The target is a DUF2087 domain-containing protein, and the sequence shown may be just one domain of it. Its binding site is a patch of helices and neighbouring loops, and the binder is a nanobody (VHH).

Target sequence: MPTEQQTLAPPPRTPRTHPVEALFSHGRLVAIPRKEARREQLLVHLADTLFERERSYTEREVNEALLTVHEDCSALRRYLVVAGLLVRPRDGSSYRRGR

Starting nanobody: QVQLVESGGGLVQPGGSLRLSCVASGFDFSDVRISWMGWFRQAPGKEREGLSRIWDNGSGTTSYSDSVKGRFTISRDNAKNTVYLQMNSLKPEDTAVYYCARLVSYRRKRTLEIYWGQGTQVTVSS

The two are predicted to dock like this:
């Protein structure tokens, strides 16, 4: 018997290799991956899903978005900046999408 | 109960056009910090590819992947809770299952959820 249409439709089938969805449980990131390639995949996903291009964010706004994903928002923010996915102008007052 | 229902897929010749629709229902926005709707696709043997997004908080900013920019247009009819993907100049490489998705970042719950439609097949072939 097919299941009732859920509030969360099942994710589409993905190739076996690196589904980013596997990093999440119940809408939260299980752990920040240690391996750099896997972490890069996560970071690109987070940048694309949480931050609009051509919009500036305060540090608080960035942190609040990342807290919906994981408790260590500062680590994620730092990783996003190091990867160039978020950039901070030289005055340090705001963040915006990079690459 | 949250639901996304796609329609508009089918068979089309190269150079043709299709318009996909996605009707959203059952979403509660009282606790929402960030939300967008978007289109993804997955061809056999390939990873799922994000195509376009339209942000539904604030300005309604849109974005497109390089593979579809200039050929595909995302739009929204808020009165109908519907998002569209107008696909022009279709190529055989566009053959895939197309999925509507909705991302919701919840403020108090502190969760990020992605909801997916069932998918609709688009086939571009002579």
């Amino acid at each position: 018997m097919p299941t009732e249409q859920q509030t969360l439709a099942p994710p589409p089938r993905t190739p076996r290799t690196h589904p980013v969805e596997a990093l999440f449980s119940h809408g939260r990131l299980v752990a920040i991956p240690r391996k750099e390639a896997r972490r890069e995949q996560l970071l690109v996903h987070l940048a694309d899903t949480l931050f609009e291009r051509e919009r500036s964010y305060t540090e608080r706004e960035v942190n609040e978005a990342l807290l919906t994903v994981h408790e260590d928002c500062s680590a994620l923010r730092r990783y996003l900046v190091v990867a160039g996915l978020l950039v901070r102008p030289r005055d340090g007052s705001s963040y915006r999408r990079g690459r | 109960q949250v639901q996304l229902v796609e329609s508009g897929g089918g068979l089309v010749q190269p150079g043709g056009s299709l318009r996909l629709s996605c009707v959203a229902s059952g979403f509660d926005f009282s606790d929402v910090r960030i939300s967008w709707m978007g289109w993804f696709r997955q061809a056999p043997g390939k990873e799922r590819e994000g195509l376009s997004r339209i942000w539904d908080n604030g300005s309604g900013t849109t974005s497109y992947s390089d593979s579809v920019k200039g050929r595909f247009t995302i739009s929204r009819d808020n009165a109908k809770n519907t998002v569209y993907l107008q696909m022009n100049s279709l190529k055989p490489e566009d053959t895939a299952v197309y999925y509507c998705a909705r991302l919701v970042s919840y403020r108090r719950k502190r969760t990020l959820e992605i909801y997916w439609g069932q998918g609709t097949q688009v086939t571009v072939s002579s």

All structures and binding effects here are computed predictions, with no experimental measurement behind them. Residues are numbered sequentially along each chain, not by an antibody scheme, and belong to the nanobody unless marked as the target's. Each variant is compared with its parent sequence, the best design up to that point.

## Variant 1: Alanine at 114

Q: Would Ile114Ala, in CDR3, disrupt binding to the target?

A: Yes, binding is predicted to be severely disrupted. Ile114 only grazes target Leu8, and the alanine variant cannot be placed reliably on the target. So faint a contact does not explain the loss, though the side chain's bulk may help support CDR3. Ile114 stays.

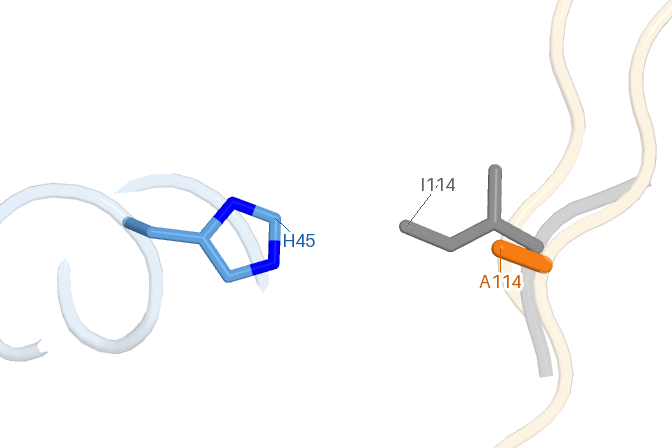
Ile114Ala is overlaid on the parent's pose near target His45, with the old side chain in gray, the new one in orange and the target residue in blue. The close-ups each come from a single predicted structure, whose polar contacts are dashed; only those that persist from model to model count as bonds in the text.

## Variant 2: Phenylalanine at 114

Q: True or false: relative to the parent sequence, Ile114Phe would favor binding.

A: True, predicted binding improves. Where isoleucine brushes target Leu8, phenylalanine rests against target His45, and Leu112 gains contact with target Thr49. The larger, flat ring probably reaches a helical surface that smaller side chains cannot. Ile114Phe is carried forward.

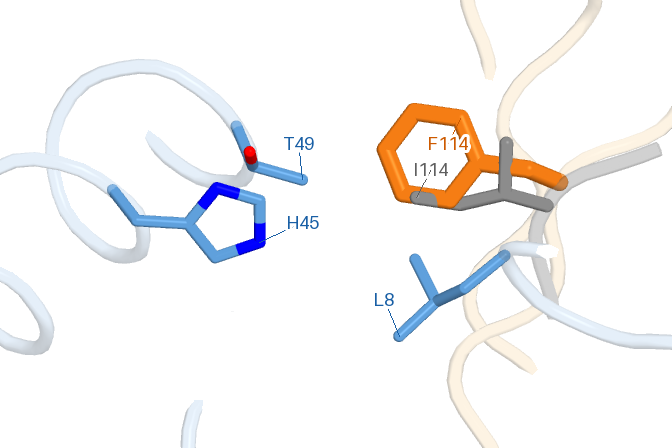
Ile114Phe is shown with target Leu8, His45 and Thr49.

## Variant 3: Arginine at 106

Q: How is the thermodynamic favorability of binding affected by Tyr106Arg, in CDR3?

A: It goes up sharply in the prediction. Both side chains merely skim target Thr68, so local contacts do not explain the gain. The nanobody repositions: Asn57 gains a hydrogen bond to target Glu52 and Arg110 settles against target Leu67, while Arg53 loses its hydrogen bond to the backbone of target Asp48. The benefit may therefore be indirect. Tyr106Arg joins the parent sequence.

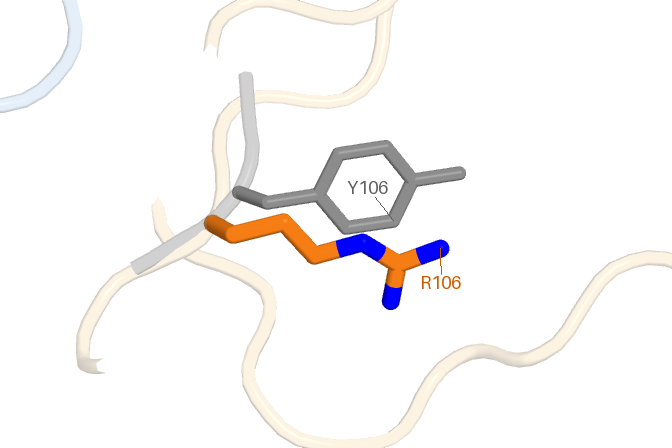
Tyr106Arg is shown with no target residue near enough to draw.

## Variant 4: Proline at 34

Q: Would Ile34Pro, in CDR1, disrupt binding?

A: Yes, modelled binding is far weaker. Ile34 lies against target Leu50 and Ala65, a hydrophobic patch, whereas the variant has no dependable bound arrangement. Proline offers less reach and constrains the backbone, and either could spoil the fit. The mutation is dropped.

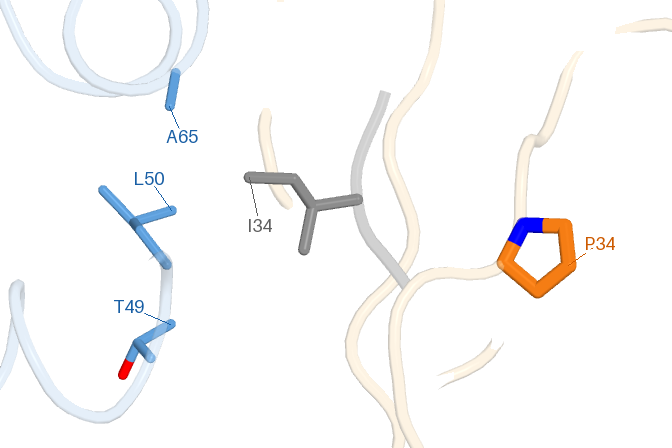
Ile34Pro is overlaid on the parent's pose beside target Thr49, Leu50 and Ala65.

## Variant 5: Serine at 112

Q: True or false: Leu112Ser, in CDR3, would favor binding.

A: False; it is predicted to disfavor binding strongly. Leu112 forms backbone-to-backbone hydrogen bonds with target Gly27 and Thr68 and leans on target Thr49. The variant's placement is uncertain. Serine has the same backbone groups, which suggests that leucine's nonpolar side chain is what seats this segment. Leu112 stays.

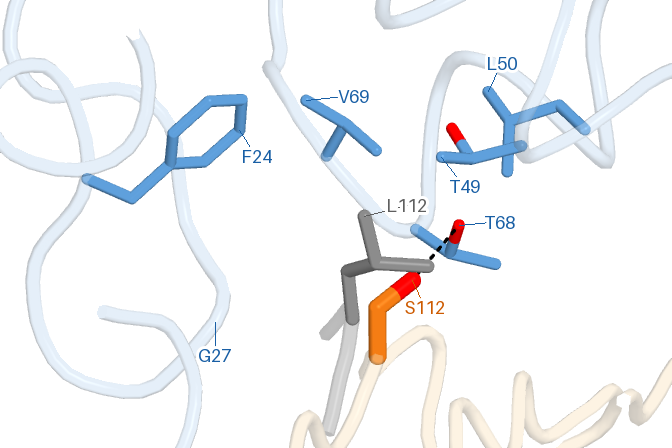
Leu112Ser is shown among target Phe24, Gly27, Thr49, Leu50, Thr68 and Val69.

## Variant 6: Lysine at 34

Q: How does Ile34Lys affect the favorability of binding?

A: Computed favorability falls steeply. Isoleucine covers target Leu50 and Ala65, but no trustworthy complex emerges with lysine. Burying a charge against these nonpolar residues would probably be costly, because they cannot replace the water it gives up. The parent sequence is unchanged.

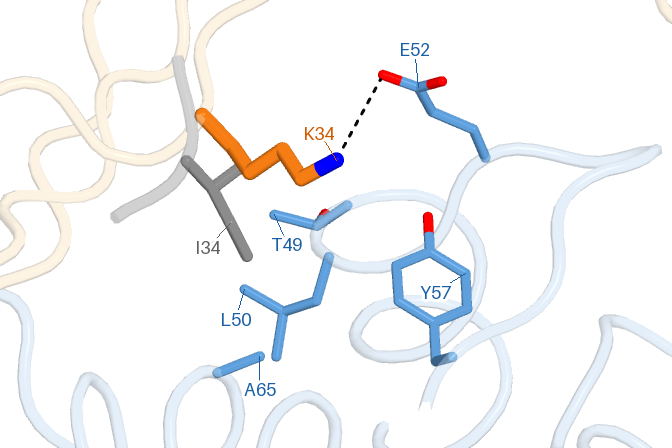
Ile34Lys is shown with target Thr49, Leu50, Glu52, Tyr57 and Ala65.

## Variant 7: Tyrosine at 55

Q: Would Trp55Tyr, in CDR2, disrupt binding?

A: Yes, a large loss is predicted. Trp55 spreads across target Leu50, Phe51 and Glu52, while the tyrosine variant's contacts cannot be assigned with confidence. A single ring may be too small for the surface that tryptophan's fused rings cover. Trp55 is retained.

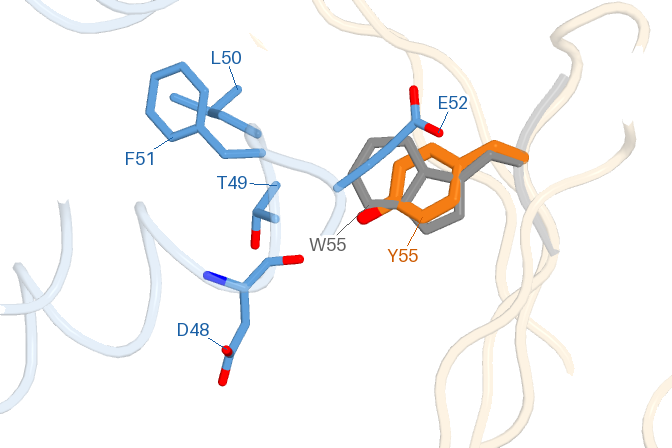
Trp55Tyr is overlaid on the parent's pose alongside target Asp48 through Glu52.

## Variant 8: Phenylalanine at 55

Q: True or false: Trp55Phe would favor binding.

A: False; expected binding is much poorer. Tryptophan's fit against target Leu50, Phe51 and Glu52 gives way to an uncertain placement. Phenylalanine lacks tyrosine's hydroxyl and also fares badly, so that group is unlikely to be the main problem. Being aromatic appears not to be enough, and the mutation is set aside.

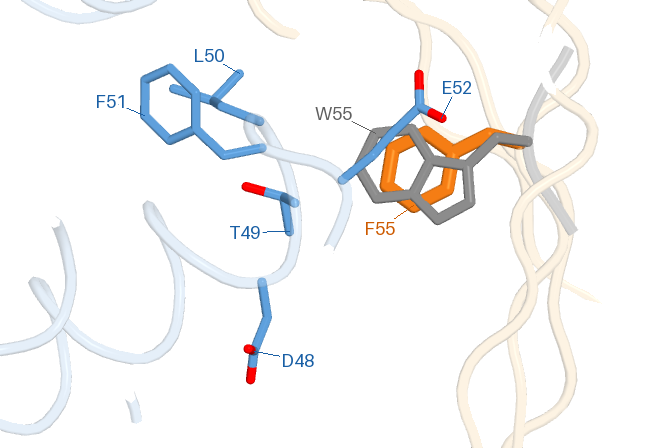
Trp55Phe is shown with target Asp48 through Glu52.

## Variant 9: Arginine at 55

Q: What does Trp55Arg do to the favorability of binding?

A: It goes far down in the model. Arginine could in principle pair with target Glu52, but no reliable arrangement replaces tryptophan's contacts there and at target Leu50 and Phe51. A flexible, charged chain seems a poor substitute for a broad, rigid ring. Trp55 stays.

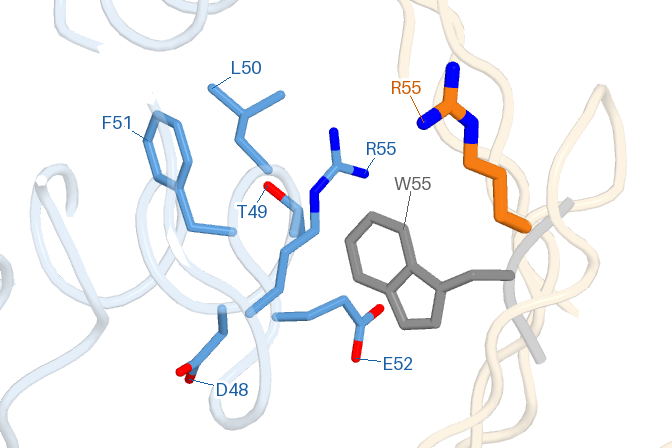
Trp55Arg is shown with target Asp48 through Glu52 and the target's own Arg55.

## Variant 10: Asparagine at 111

Q: Would Thr111Asn, in CDR3, disrupt binding?

A: No, predicted binding looks undisturbed. Thr111 lightly brushes target His26, Gly27, Arg28 and Thr68, whereas asparagine sits against target Gly27 and makes a backbone-to-backbone hydrogen bond with target Thr68.

Elsewhere, Ser59 replaces Asn57 in hydrogen bonding to target Glu52, and Leu112 reaches target Val69. Arg48 loses its salt bridge to target Glu21, and Ser105 its close fit with target Thr68. These changes appear to cancel, and Thr111 is kept.

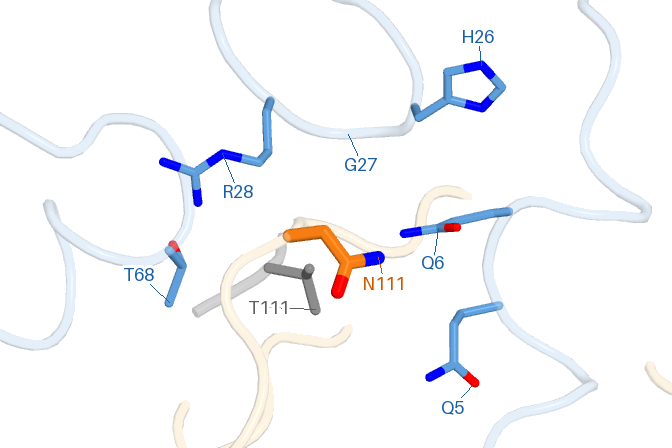
Thr111Asn is shown with target Gln5, Gln6, His26, Gly27, Arg28 and Thr68.

## Variant 11: Lysine at 57

Q: True or false: Asn57Lys, in CDR2, would favor binding.

A: False; it is predicted to disfavor binding. Asn57 hydrogen bonds to target Glu52, which lysine scarcely contacts despite its opposite charge. The nanobody moves, Ser59 bonds to that glutamate, and Ser105 no longer fits against target Thr68. Variant 10 makes a similar exchange without penalty, so lysine's length or charge may matter more than the lost bond. Asn57 stays.

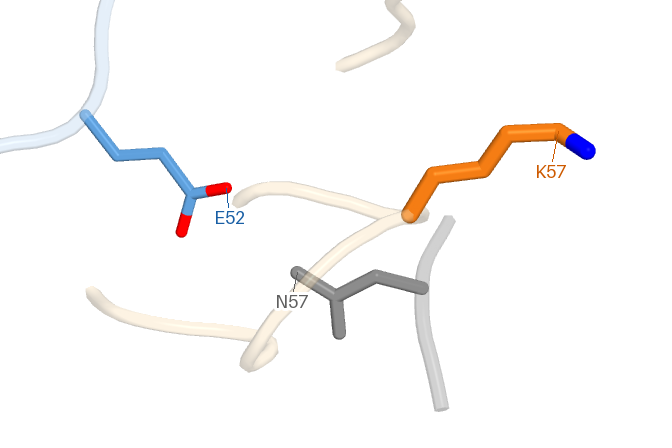
Asn57Lys is shown beside target Glu52.

## Variant 12: Tyrosine at 57

Q: How is the favorability of binding affected by Asn57Tyr?

A: It drops greatly in the calculation. The parent has asparagine's hydrogen bond to target Glu52, while the variant has no well-defined binding geometry. Taken with lysine, this suggests that the position suits a compact polar side chain. The mutation is not kept.

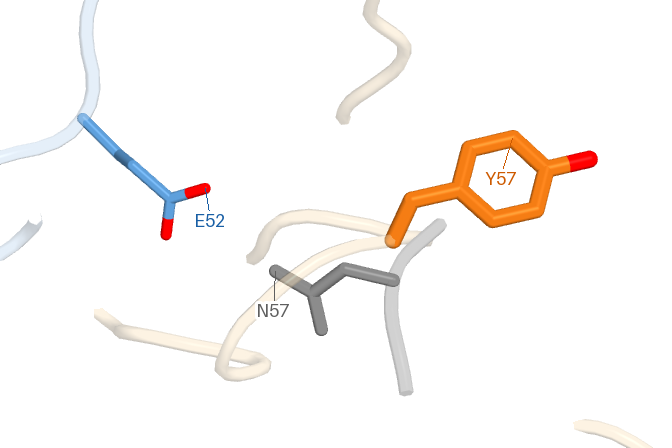
Asn57Tyr is shown beside target Glu52.

## Variant 13: Alanine at 105

Q: Would Ser105Ala, in CDR3, disrupt binding?

A: No, it enhances predicted binding. Serine both touches target Thr68 and hydrogen bonds to it. Alanine keeps the contact without the bond as the nanobody adjusts its position. A hydroxyl must shed water to enter an interface, and this bond may not repay that cost. Ser105Ala is carried forward.

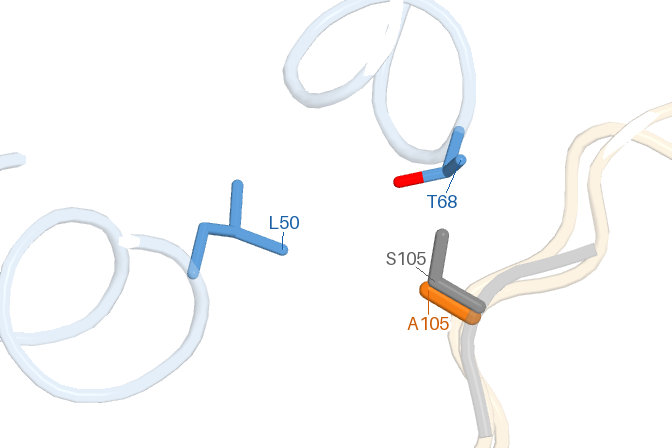
Ser105Ala is shown with target Leu50 and Thr68.

## Variant 14: Tyrosine at 55 with Ala105

Q: True or false: with Ala105 now in the parent sequence, Trp55Tyr would favor binding.

A: False; modelled binding is again far worse. Trp55 still spans target Leu50, Phe51 and Glu52, and the tyrosine variant again cannot be positioned with confidence. The preference for the larger ring holds in both backgrounds, so Trp55 remains.

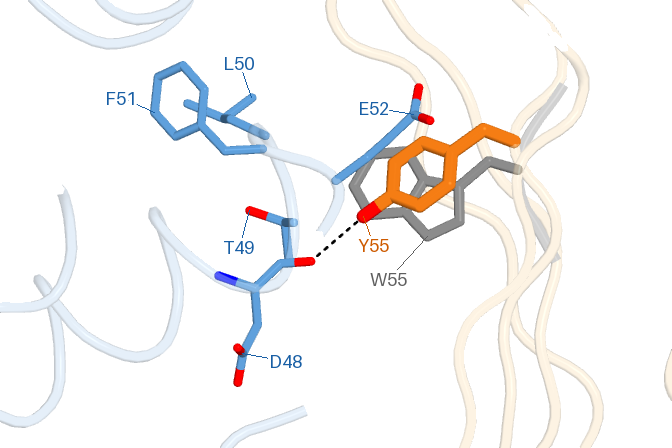
Trp55Tyr is shown with target Asp48 through Glu52.

## Variant 15: Threonine at 53

Q: How does Arg53Thr, in CDR2, change the favorability of binding?

A: It is predicted to go down sharply. Arg53 lies against target Asp48, and the variant yields no credible bound model. Short, neutral threonine probably loses both the reach and the charge that suit this acidic residue, although the two effects cannot be separated here. Arg53 is retained.

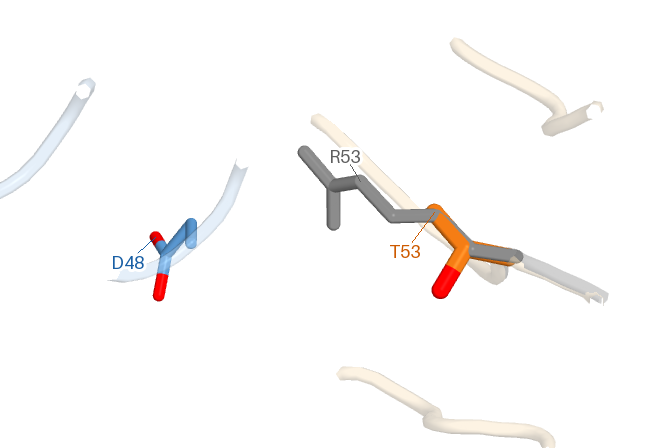
Arg53Thr is overlaid on the parent's pose near target Asp48.

## Variant 16: Isoleucine at 33

Q: Would Arg33Ile, in CDR1, disrupt binding?

A: No, computed binding is about the same. Arg33 rests on target Glu64 and forms a salt bridge with it, while isoleucine keeps only the contact. The nanobody resettles and Arg107 takes over the salt bridge, which plausibly compensates. The parent sequence keeps Arg33.

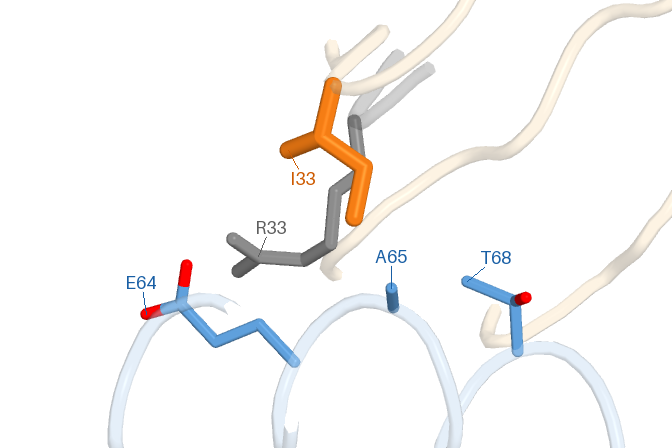
Arg33Ile is shown with target Glu64, Ala65 and Thr68.

## Variant 17: Histidine at 33

Q: True or false: Arg33His would favor binding.

A: False; binding is expected to be essentially unaffected. Histidine stays against target Glu64 without arginine's salt bridge, and Arg107 again supplies one. This glutamate seems able to take its positive partner from either CDR1 or CDR3. The mutation is not adopted.

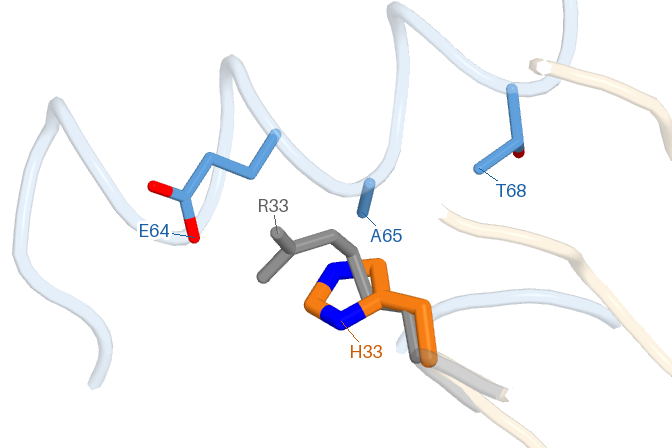
Arg33His is shown with target Glu64, Ala65 and Thr68.

## Variant 18: Phenylalanine at 34

Q: How is the thermodynamic favorability of binding affected by Ile34Phe?

A: It is about unchanged in the prediction. Phenylalanine keeps isoleucine's contact with target Leu50 but not with target Ala65, and the interface rearranges. Leu112 meets target Leu50 and Val69, giving up target Thr49 and its backbone bond to target Thr68. Ala105 also leaves target Thr68, while Trp116 reaches target Pro10. Unlike proline or lysine, a large hydrophobic residue appears to be accommodated. Ile34 stays.

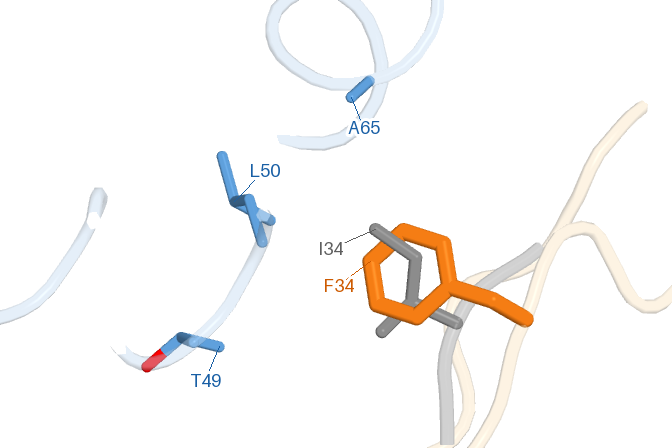
Ile34Phe is shown with target Thr49, Leu50 and Ala65.

## What this target wants from a binder

The best design is variant 13, which carries Ile114Phe, Tyr106Arg and Ser105Ala. It is predicted to bind far better than the starting nanobody, and its interface is modelled with confidence.

Final nanobody: QVQLVESGGGLVQPGGSLRLSCVASGFDFSDVRISWMGWFRQAPGKEREGLSRIWDNGSGTTSYSDSVKGRFTISRDNAKNTVYLQMNSLKPEDTAVYYCARLVARRRKRTLEFYWGQGTQVTVSS

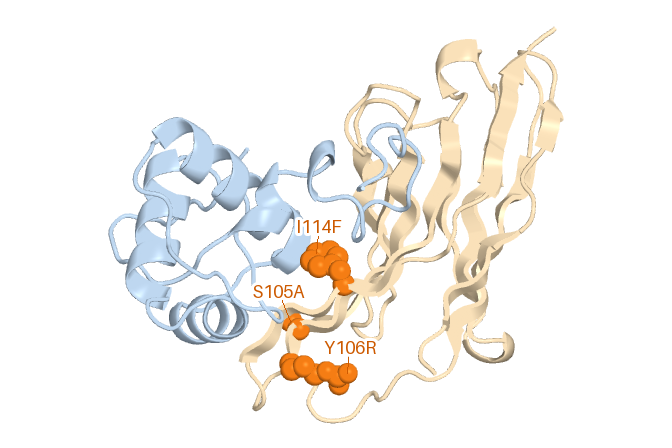
The whole final complex has the target in pale blue and the nanobody in pale orange, with the side chains of Ala105, Arg106 and Phe114 as orange spheres.

The predictions favor a binder that covers the target's helical surface around Thr49 and Leu50 with sizeable hydrophobic side chains. That means tryptophan at 55, isoleucine or phenylalanine at 34, leucine at 112, and phenylalanine at 114, which meets target His45 and Thr49. Trp36 and Leu103 also contact target Thr49, though neither is varied here.

Around this core, they favor Arg53 beside target Asp48, compact polar Asn57 beside target Glu52, and small nonpolar Ala105 against target Thr68. Arginine is strongly preferred to tyrosine at 106, for reasons its own contacts leave unclear. Position 111 tolerates asparagine, and position 33 tolerates losing its charge, probably because Arg107 can pair with target Glu64.

The changes to avoid, by these predictions, are replacing Trp55 even with another aromatic residue, putting small side chains at 53, 112 or 114, placing proline or lysine at 34, and enlarging Asn57 to lysine or tyrosine.